# Mutating a nanobody against a bacterial DUF2750 protein

A loop tryptophan marks this site on a bacterial DUF2750 domain-containing protein, among leucines and many acidic side chains. Every structure and binding effect described here is computed, not measured.

Target sequence: MADPAWEIEDAEVRETLALPPEARYASFVQLTADWEETWGLKDDNGWIVRGSNSHEAAFPLWPHPTFARLCARGPWEGAVPERISLDELLDDLLPLLDEDAIVVEVFPAPEGPGTVITAAELRRQLQRELDLGE

Starting nanobody: EVQLVESGGGLVQAGGSLRLSCAASGRTSFIKDMGWFRQAPGKERTFVARIIWNSGDTYYADSVKGRFTISRDNAKNTVYLQMNSLKPEDTAIYYCAANLLGDNPDNMKYWGQGTQVTVSS

A model of the two together, with the target as the first chain:
């Protein structure tokens, strides 16, 4: 497993998990643009997609593997965090999800769901964030 | 998009062997599984073999078990089908197929052009 680009302390983990989903979403967009990476979960069958055998599939993403690992339980037991670079996210993953009508679940937490957004809209918001940072 | 290119088909005597290859290119980072299907003249395309990319687990149609072996080379994004003890009923166009996210083996998303295998008696 690749090392994350940034470190997070236990207190910051607790504080971030206590945020409402929309604040976690804003944090995800900023951190993903800043550190140029995002994280999914992967098991023996490949990337975890919630509801992958249905028409309501969602691909979960986190800004740091610590948060992804906390969600690797229940049906996702045994899954491990896997890094996706920003270039890979923007150029490969999000276009693929859009083609397949798979939505993104941004920053789910053990206590509750993340923000659901289309792959195309997330791509636009990440690009906007990158443009503003220039 | 993923592009799949098969090779290795041809004419072979019954009892002989062939090895098919399928190279994937493009957005290969998200391949979930790859496999082989075949279509005899005038018939529906049917499953032959499948390999789960991450685990290496393999699955075979009953008609080919013990005779065919699917394998992969992760570094080359390539799958192989070793076909031994070939029979005239194995004559078909063999298609490489791949699925990315959202595993549905009944509806593989990406397909190669096919390669002809002809087994003469």
């Amino acid at each position: 497993m690749a090392d994350p680009a940034w470190e997070i302390e236990d207190a910051e983990v607790r504080e971030t998990l206590a945020l409402p989903p929309e604040a976690r979403y804003a944090s995800f967009v900023q951190l993903t643009a800043d550190w140029e990476e995002t994280w999914g979960l992967k098991d023996d069958n490949g990337w975890i997609v919630r509801g992958s055998n249905s028409h309501e599939a969602a691909f979960p993403l986190w800004p740091h593997p610590t948060f992804a690992r906390l969600c690797a339980r229940g049906p996702w037991e045994g899954a491990v965090p896997e890094r996706i670079s920003l270039d890979e996210l923007l150029d490969d993953l999000l276009p693929l999800l859009d083609e397949d009508a798979i939505v993104v679940e941004v920053f789910p937490a053990p206590e509750g769901p993340g923000t659901v957004i289309t792959a195309a809209e997330l791509r636009r918001q990440l690009q906007r964030e990158l443009d503003l940072g220039e | 998009e993923v592009q799949l290119v098969e090779s290795g088909g041809g004419l072979v005597q019954a009892g002989g062997s062939l090895r098919l290859s399928c190279a994937a290119s493009g957005r290969t980072s998200f391949i979930k599984d790859m496999g082989w299907f075949r279509q005899a003249p005038g018939k529906e395309r049917t499953f032959v073999a499948r390999i789960i990319w991450n685990s290496g687990d393999t699955y075979y149609a009953d008609s080919v078990k013990g005779r065919f072996t699917i394998s992969r080379d992760n570094a080359k994004n390539t799958v192989y089908l070793q076909m031994n003890s070939l029979k005239p009923e194995d004559t078909a166009i063999y298609y490489c197929a791949a699925n990315l996210l959202g595993d549905n083996p009944d509806n593989m998303k990406y397909w190669g052009q096919g390669t002809q295998v002809t087994v003469s008696s």

Numbering runs sequentially along each chain. Each variant is compared with the baseline, the best design so far.

## L to E at position 100

The binder's L100, in CDR3, rests against target L96. Does the glutamate variant retain less affinity than the starting design?

No, it is predicted to hold more, and it becomes the baseline. E100 still touches L96, which binder R27 now reaches too. The new acid also lies near the like-charged target E99, so the contacts do not readily explain the gain.

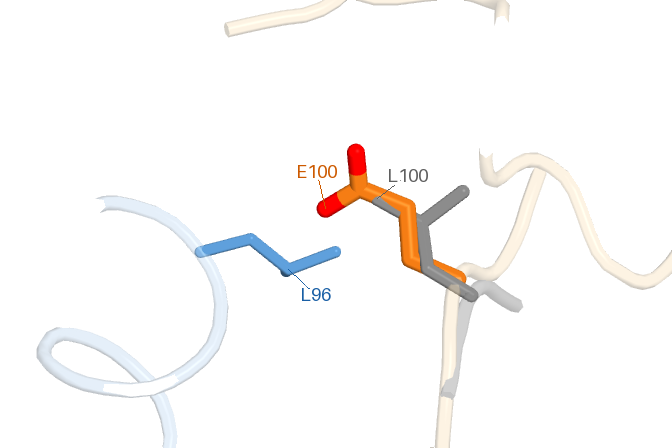
L to E at position 100 beside target L96, with the old side chain gray, the new one orange and target residues blue. Each close-up shows one of several predicted models, with close polar atoms joined by dashes; a bond that most other predictions lack is treated as absent in the text.

## R to Y at position 27, F to A at 30, I to V at 52, L to R at 101

In CDR1, R27 touches target D92, L96 and E99, while F30 meets target W47, D92, L93 and L96. CDR2's I52 grazes target D44, and CDR3's L101 contacts target W47, F59 and L96. What do these mutations do to affinity?

They lower predicted affinity sharply, and the baseline stands. No reliable pose emerges. Stripping away a ring and putting charge into a hydrophobic patch are plausible causes, but neither is isolated.

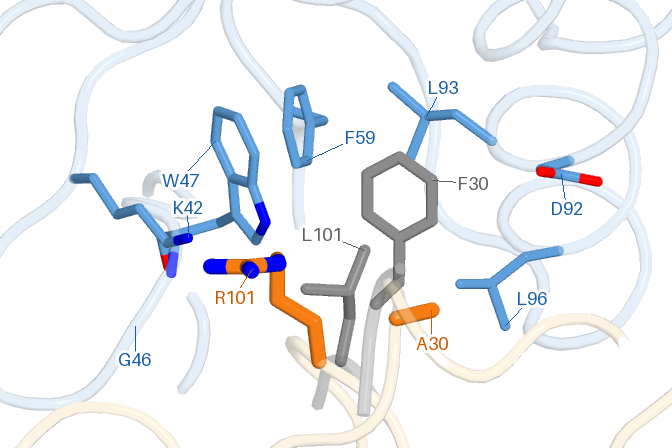
L to R at position 101 and F to A at 30, overlaid on the earlier pose near target W47, F59 and L96.

## S to N at position 55

CDR2's S55 shares a backbone hydrogen bond with target D44. Before asparagine goes on an order sheet, does it hurt binding?

No, it is predicted to be essentially neutral, and it is not kept. N55 bonds to target N45 and the D44 backbone, while binder S29 loses its bond to target E88.

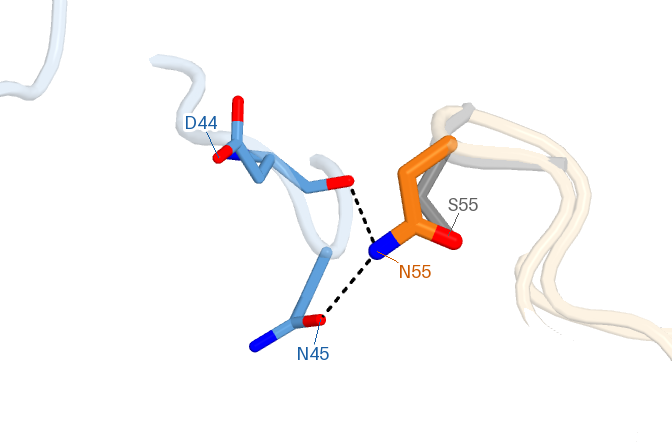
S to N at position 55, with target D44 and N45.

## S to K at position 29

CDR1's S29 hydrogen-bonds to target E88. Gain, loss or no change from lysine?

A predicted gain, which is carried forward. K29 forms a salt bridge with E88, lies along target W47 and I84, and hydrogen-bonds to W47 and the target's R83 backbone. Lysine probably suits this spot because its long hydrocarbon stem covers nonpolar surface while its charged tip reaches the acid.

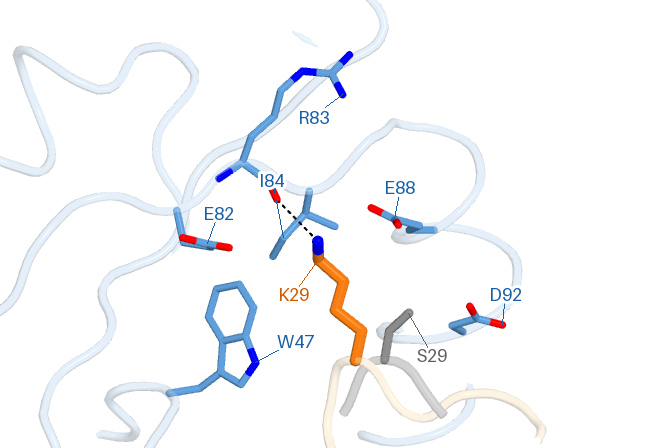
S to K at position 29, with target W47, R83, I84 and E88.

## R to G at position 27

Binder R27 leans on target D92 and L96 and pairs with target E99. Say glycine replaces it: gain, loss or no real change?

A large predicted loss, so arginine stays. The variant has no dependable pose. Glycine leaves no side chain against the target helix and may also loosen CDR1.

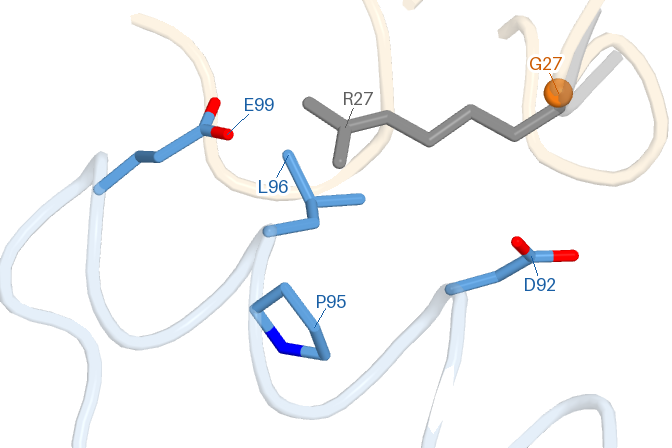
R to G at position 27, overlaid on the earlier pose near target D92, L96 and E99.

## S to N at position 55, alongside K29

Binder S55 still bonds to the backbone of target D44. Does the asparagine variant retain less affinity than this baseline?

No, its predicted affinity is about the same, and serine stays. N55 adds a hydrogen bond to target N45, which perhaps only replaces one with water.

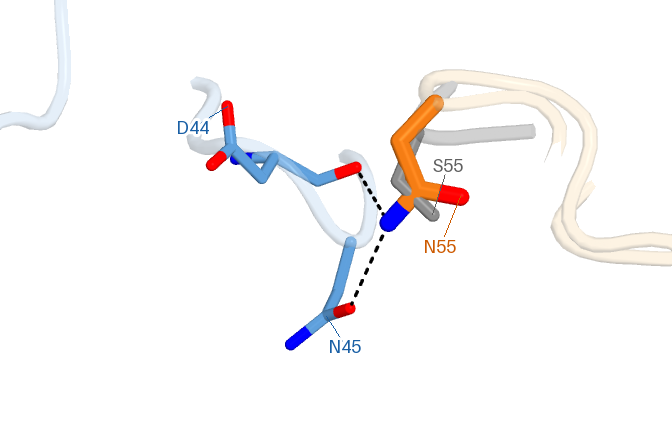
S to N at position 55, beside target D44 and N45.

## L to F at position 101

Binder L101 sits against target W47, F59 and L96. What does phenylalanine do to affinity?

Nothing meaningful: predicted affinity holds steady, and leucine remains. The ring keeps F59 and L96 and trades W47 for target L93, L97 and I102. This patch seems to accept either hydrophobic shape.

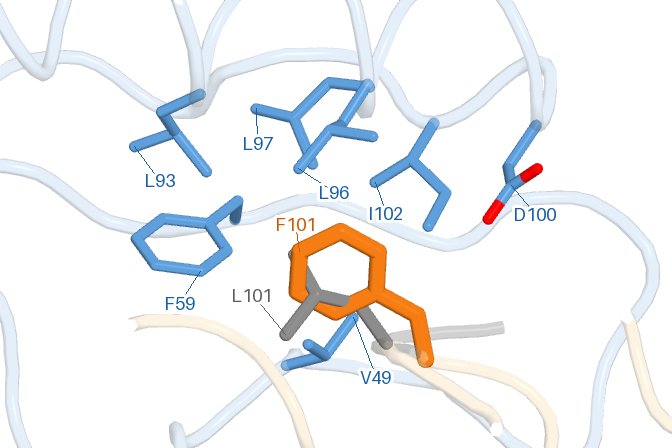
L to F at position 101, with target F59, L93, L96, L97 and I102.

## G to L at position 102

CDR3's G102 only brushes target D100 and I102. Would ordering leucine here hurt binding?

No, it is predicted to help, and it joins the baseline. L102 settles against target S52 and I102. Binder L101 also reaches target I102, binder D103 gains a backbone bond with target S52, and binder K32 meets target N45. Leucine likely fills vacant space and steadies the loop.

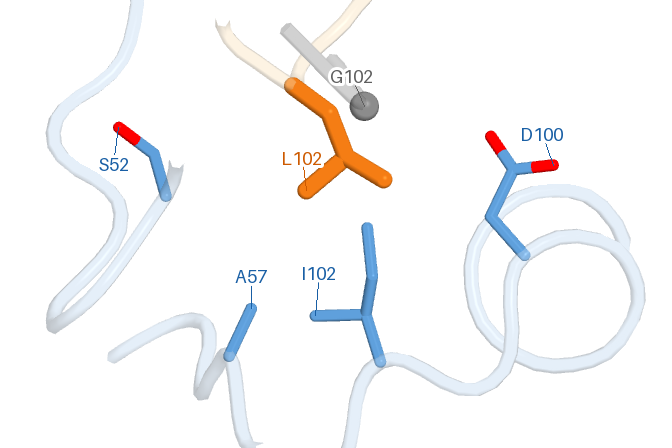
G to L at position 102, with target S52, A57, D100 and I102.

## S to P at position 55

Binder S55 holds target D44 backbone to backbone. Gain, loss or no change from proline?

A predicted loss, so it is dropped. P55 touches D44 without the hydrogen bond, and binder N54 lets go of target D43 and G46, although binder L101 gains target V49. Proline is rigid and lacks an amide hydrogen, which probably upsets the pairing of these loops.

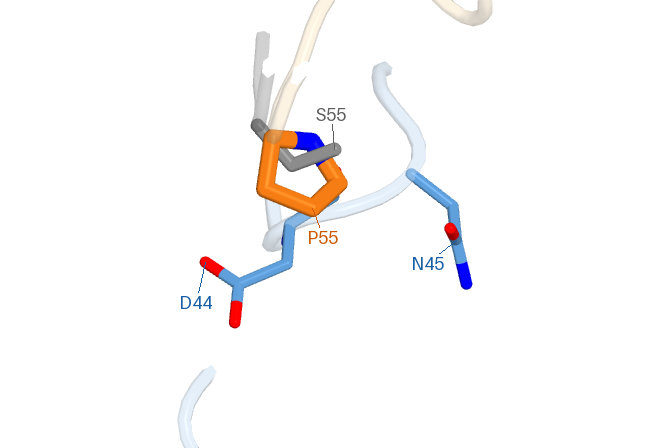
S to P at position 55, with target D44 and N45.

## I to T at position 52, N to S at 54, L to S at 102, Y to A at 110

Binder I52 touches target N45, and its neighbor N54 bonds to the target's D43 backbone. In CDR3, L102 meets target S52 and I102, while Y110 skims target E99. Say all four change: gain, loss or no real change?

A predicted loss, leaving the baseline in place. Binder S54 touches target D44 but misses the D43 bond, and binder T52 only grazes D44. The binder's S102 and A110 make no lasting contact, and its D103 loses the backbone bond to target S52. Both loops appear to lose grip, with no single mutation clearly responsible.

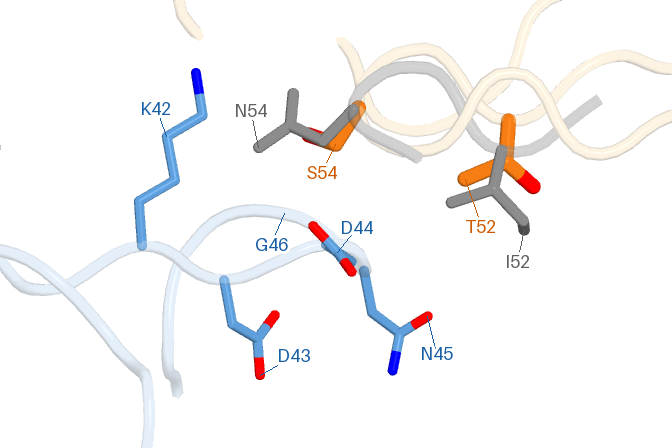
N to S at position 54 and I to T at 52, with target D43, D44 and N45.

## R to K at position 27, E to M at 100, L to M at 102, D to W at 103

Binder R27 pairs with target E99. In CDR3, E100 touches target L96, L102 meets target S52 and I102, and D103 bonds to that same serine. Does this variant retain less affinity?

Yes, it is predicted to retain less and is set aside. Both methionines preserve their predecessors' packing, but K27 lacks the salt bridge and W103 finds no stable partner. Those lost polar contacts may contribute, though the mutations cannot be separated.

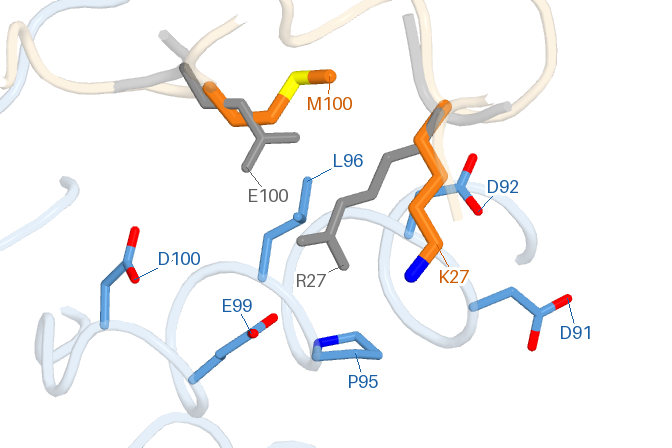
R to K at position 27 and E to M at 100, with target D92, L96, E99 and D100.

## S to N at position 55, alongside L102

Binder S55 retains its backbone bond with target D44. What does asparagine do to affinity in this setting?

Predicted affinity holds steady, as does the baseline. N55 preserves that bond and adds one to target N45, while binder K32 loses contact with N45, possibly an even trade.

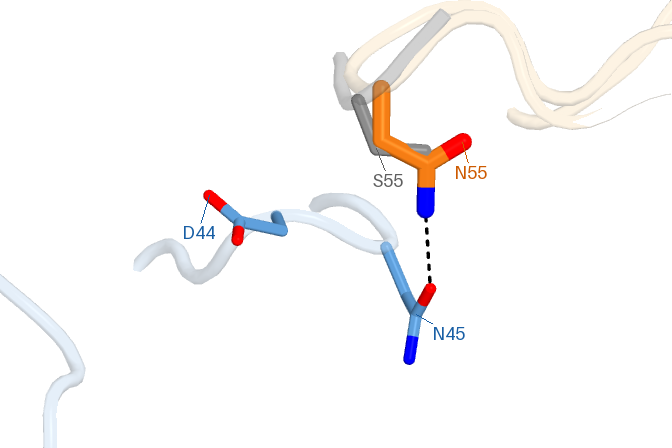
S to N at position 55, next to target D44 and N45.

## Y to R at position 110

Binder Y110 scarcely reaches target E99. Before arginine is ordered, does it hurt binding?

No, it is modelled as neutral and is not adopted. R110 forms a salt bridge with E99, but the cost of shedding water may cancel the benefit. Elsewhere, binder K32 shifts to bond with the target's N45 backbone, and binder N54 leaves target G46.

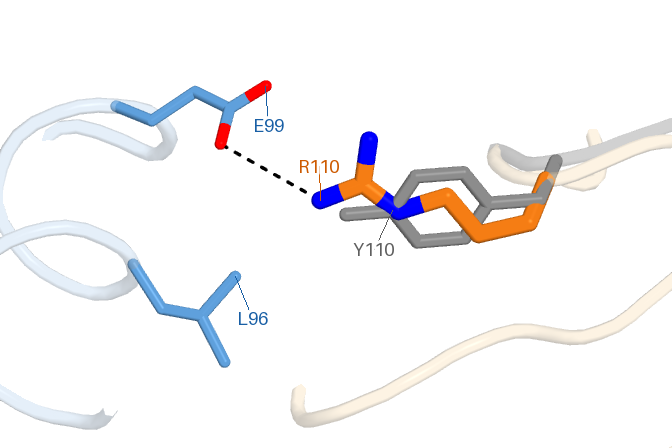
Y to R at position 110, with target L96 and E99.

## N to Y at position 54

Binder N54 bonds to the backbone of target D43 and nestles against target D44 and G46. Gain, loss or no change from tyrosine?

A large predicted loss, so asparagine stays. No trustworthy pose is available, but the ring is probably too bulky for this close approach to the target loop.

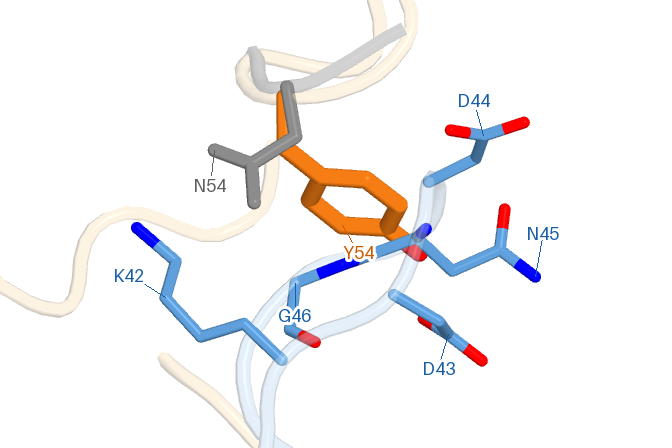
N to Y at position 54, overlaid on the earlier pose near target D43, D44 and G46.

## R to N at position 27, D to I at 33, S to N at 55, Y to R at 110

Binder R27 contacts target D92, L96 and E99, whereas CDR1's D33 has no steady partner. Binder S55 bonds to target D44, and binder Y110 skims E99. Say these mutations go in together: gain, loss or no real change?

A predicted gain, and all four are kept. N27 hydrogen-bonds to D92, N55 bonds to target D44 and N45, and R110 takes over the E99 salt bridge. I33 makes no lasting contact, but removes a negative charge from a binder facing an acidic site. The mutations at 55 and 110 are each neutral alone, so the gain may come from the other two or from the combination.

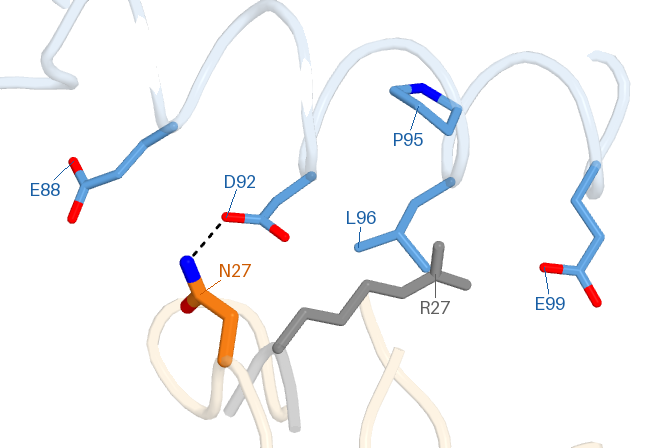
R to N at position 27, with target D92, L96 and E99.

## F to G at position 30

Binder F30 lies among target W47, I84, D92, L93 and L96. Does the glycine variant retain less affinity than the baseline?

Yes, it is predicted to retain far less and is discarded. G30 makes no stable contact, and the binder adopts a different pose, suggesting that the ring anchors the interface.

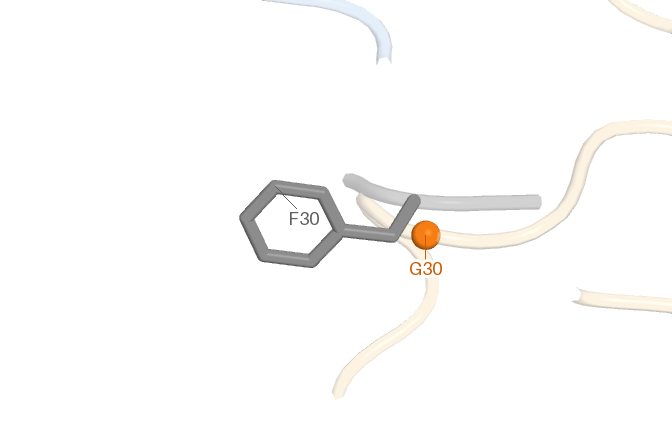
F to G at position 30, with the old binder overlaid on the new pose.

## I to T at position 52

Binder I52 rests against target N45. What does threonine do to affinity?

Nothing meaningful in the prediction, so isoleucine remains. T52 only brushes N45, and binder N55 rearranges its bonding to target D44. Close packing here seems to matter little.

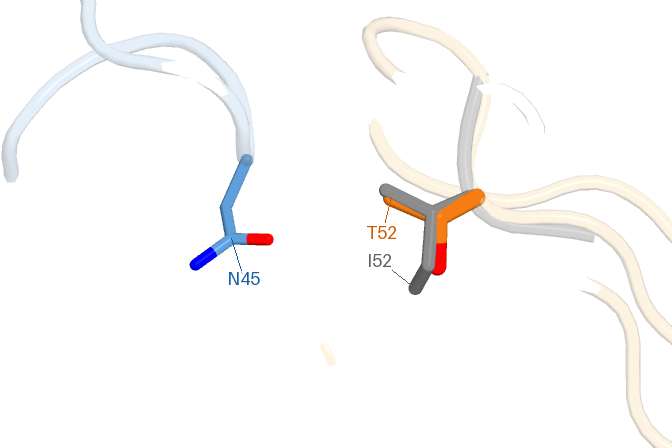
I to T at position 52, with target N45.

## The resulting nanobody

The best design overall is the variant that combines the mutations at positions 27, 33, 55 and 110 with the earlier K29, E100 and L102. It is predicted to bind far better than the start.

Final sequence: EVQLVESGGGLVQAGGSLRLSCAASGNTKFIKIMGWFRQAPGKERTFVARIIWNNGDTYYADSVKGRFTISRDNAKNTVYLQMNSLKPEDTAIYYCAANELLDNPDNMKRWGQGTQVTVSS

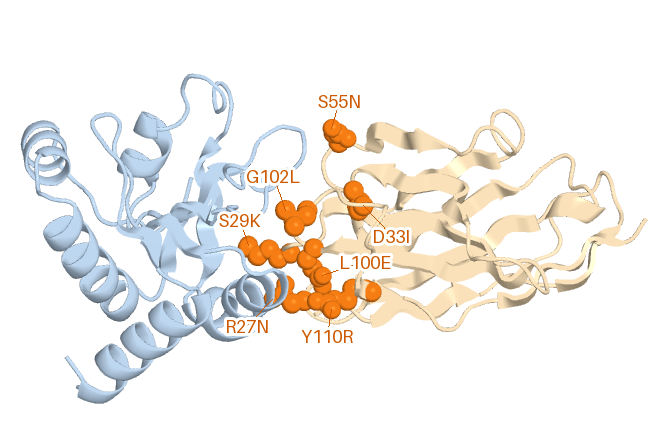
The whole final complex, with the target pale blue, the binder pale orange and side chains that differ from the start as orange spheres.

## What this target wants

The predictions favor a hydrophobic center: an aromatic ring at binder position 30 against target W47, L93 and L96, leucine or phenylalanine at 101 against target F59, and leucine at 102 against target S52 and I102.

Around it, they favor polar partners for the target's acids. Binder K29 pairs with E88, binder K109 with D100, and an arginine at binder position 27 or 110 with E99. Asparagine at binder position 54, with serine or asparagine at 55, holds the backbone of target D43 and D44. Charge alone is an imperfect guide, since glutamate is favored over leucine at binder position 100, and an added salt bridge can be neutral.

In the binder, the predictions argue against glycine at 27 or 30, a bulky ring at 54 and proline at 55.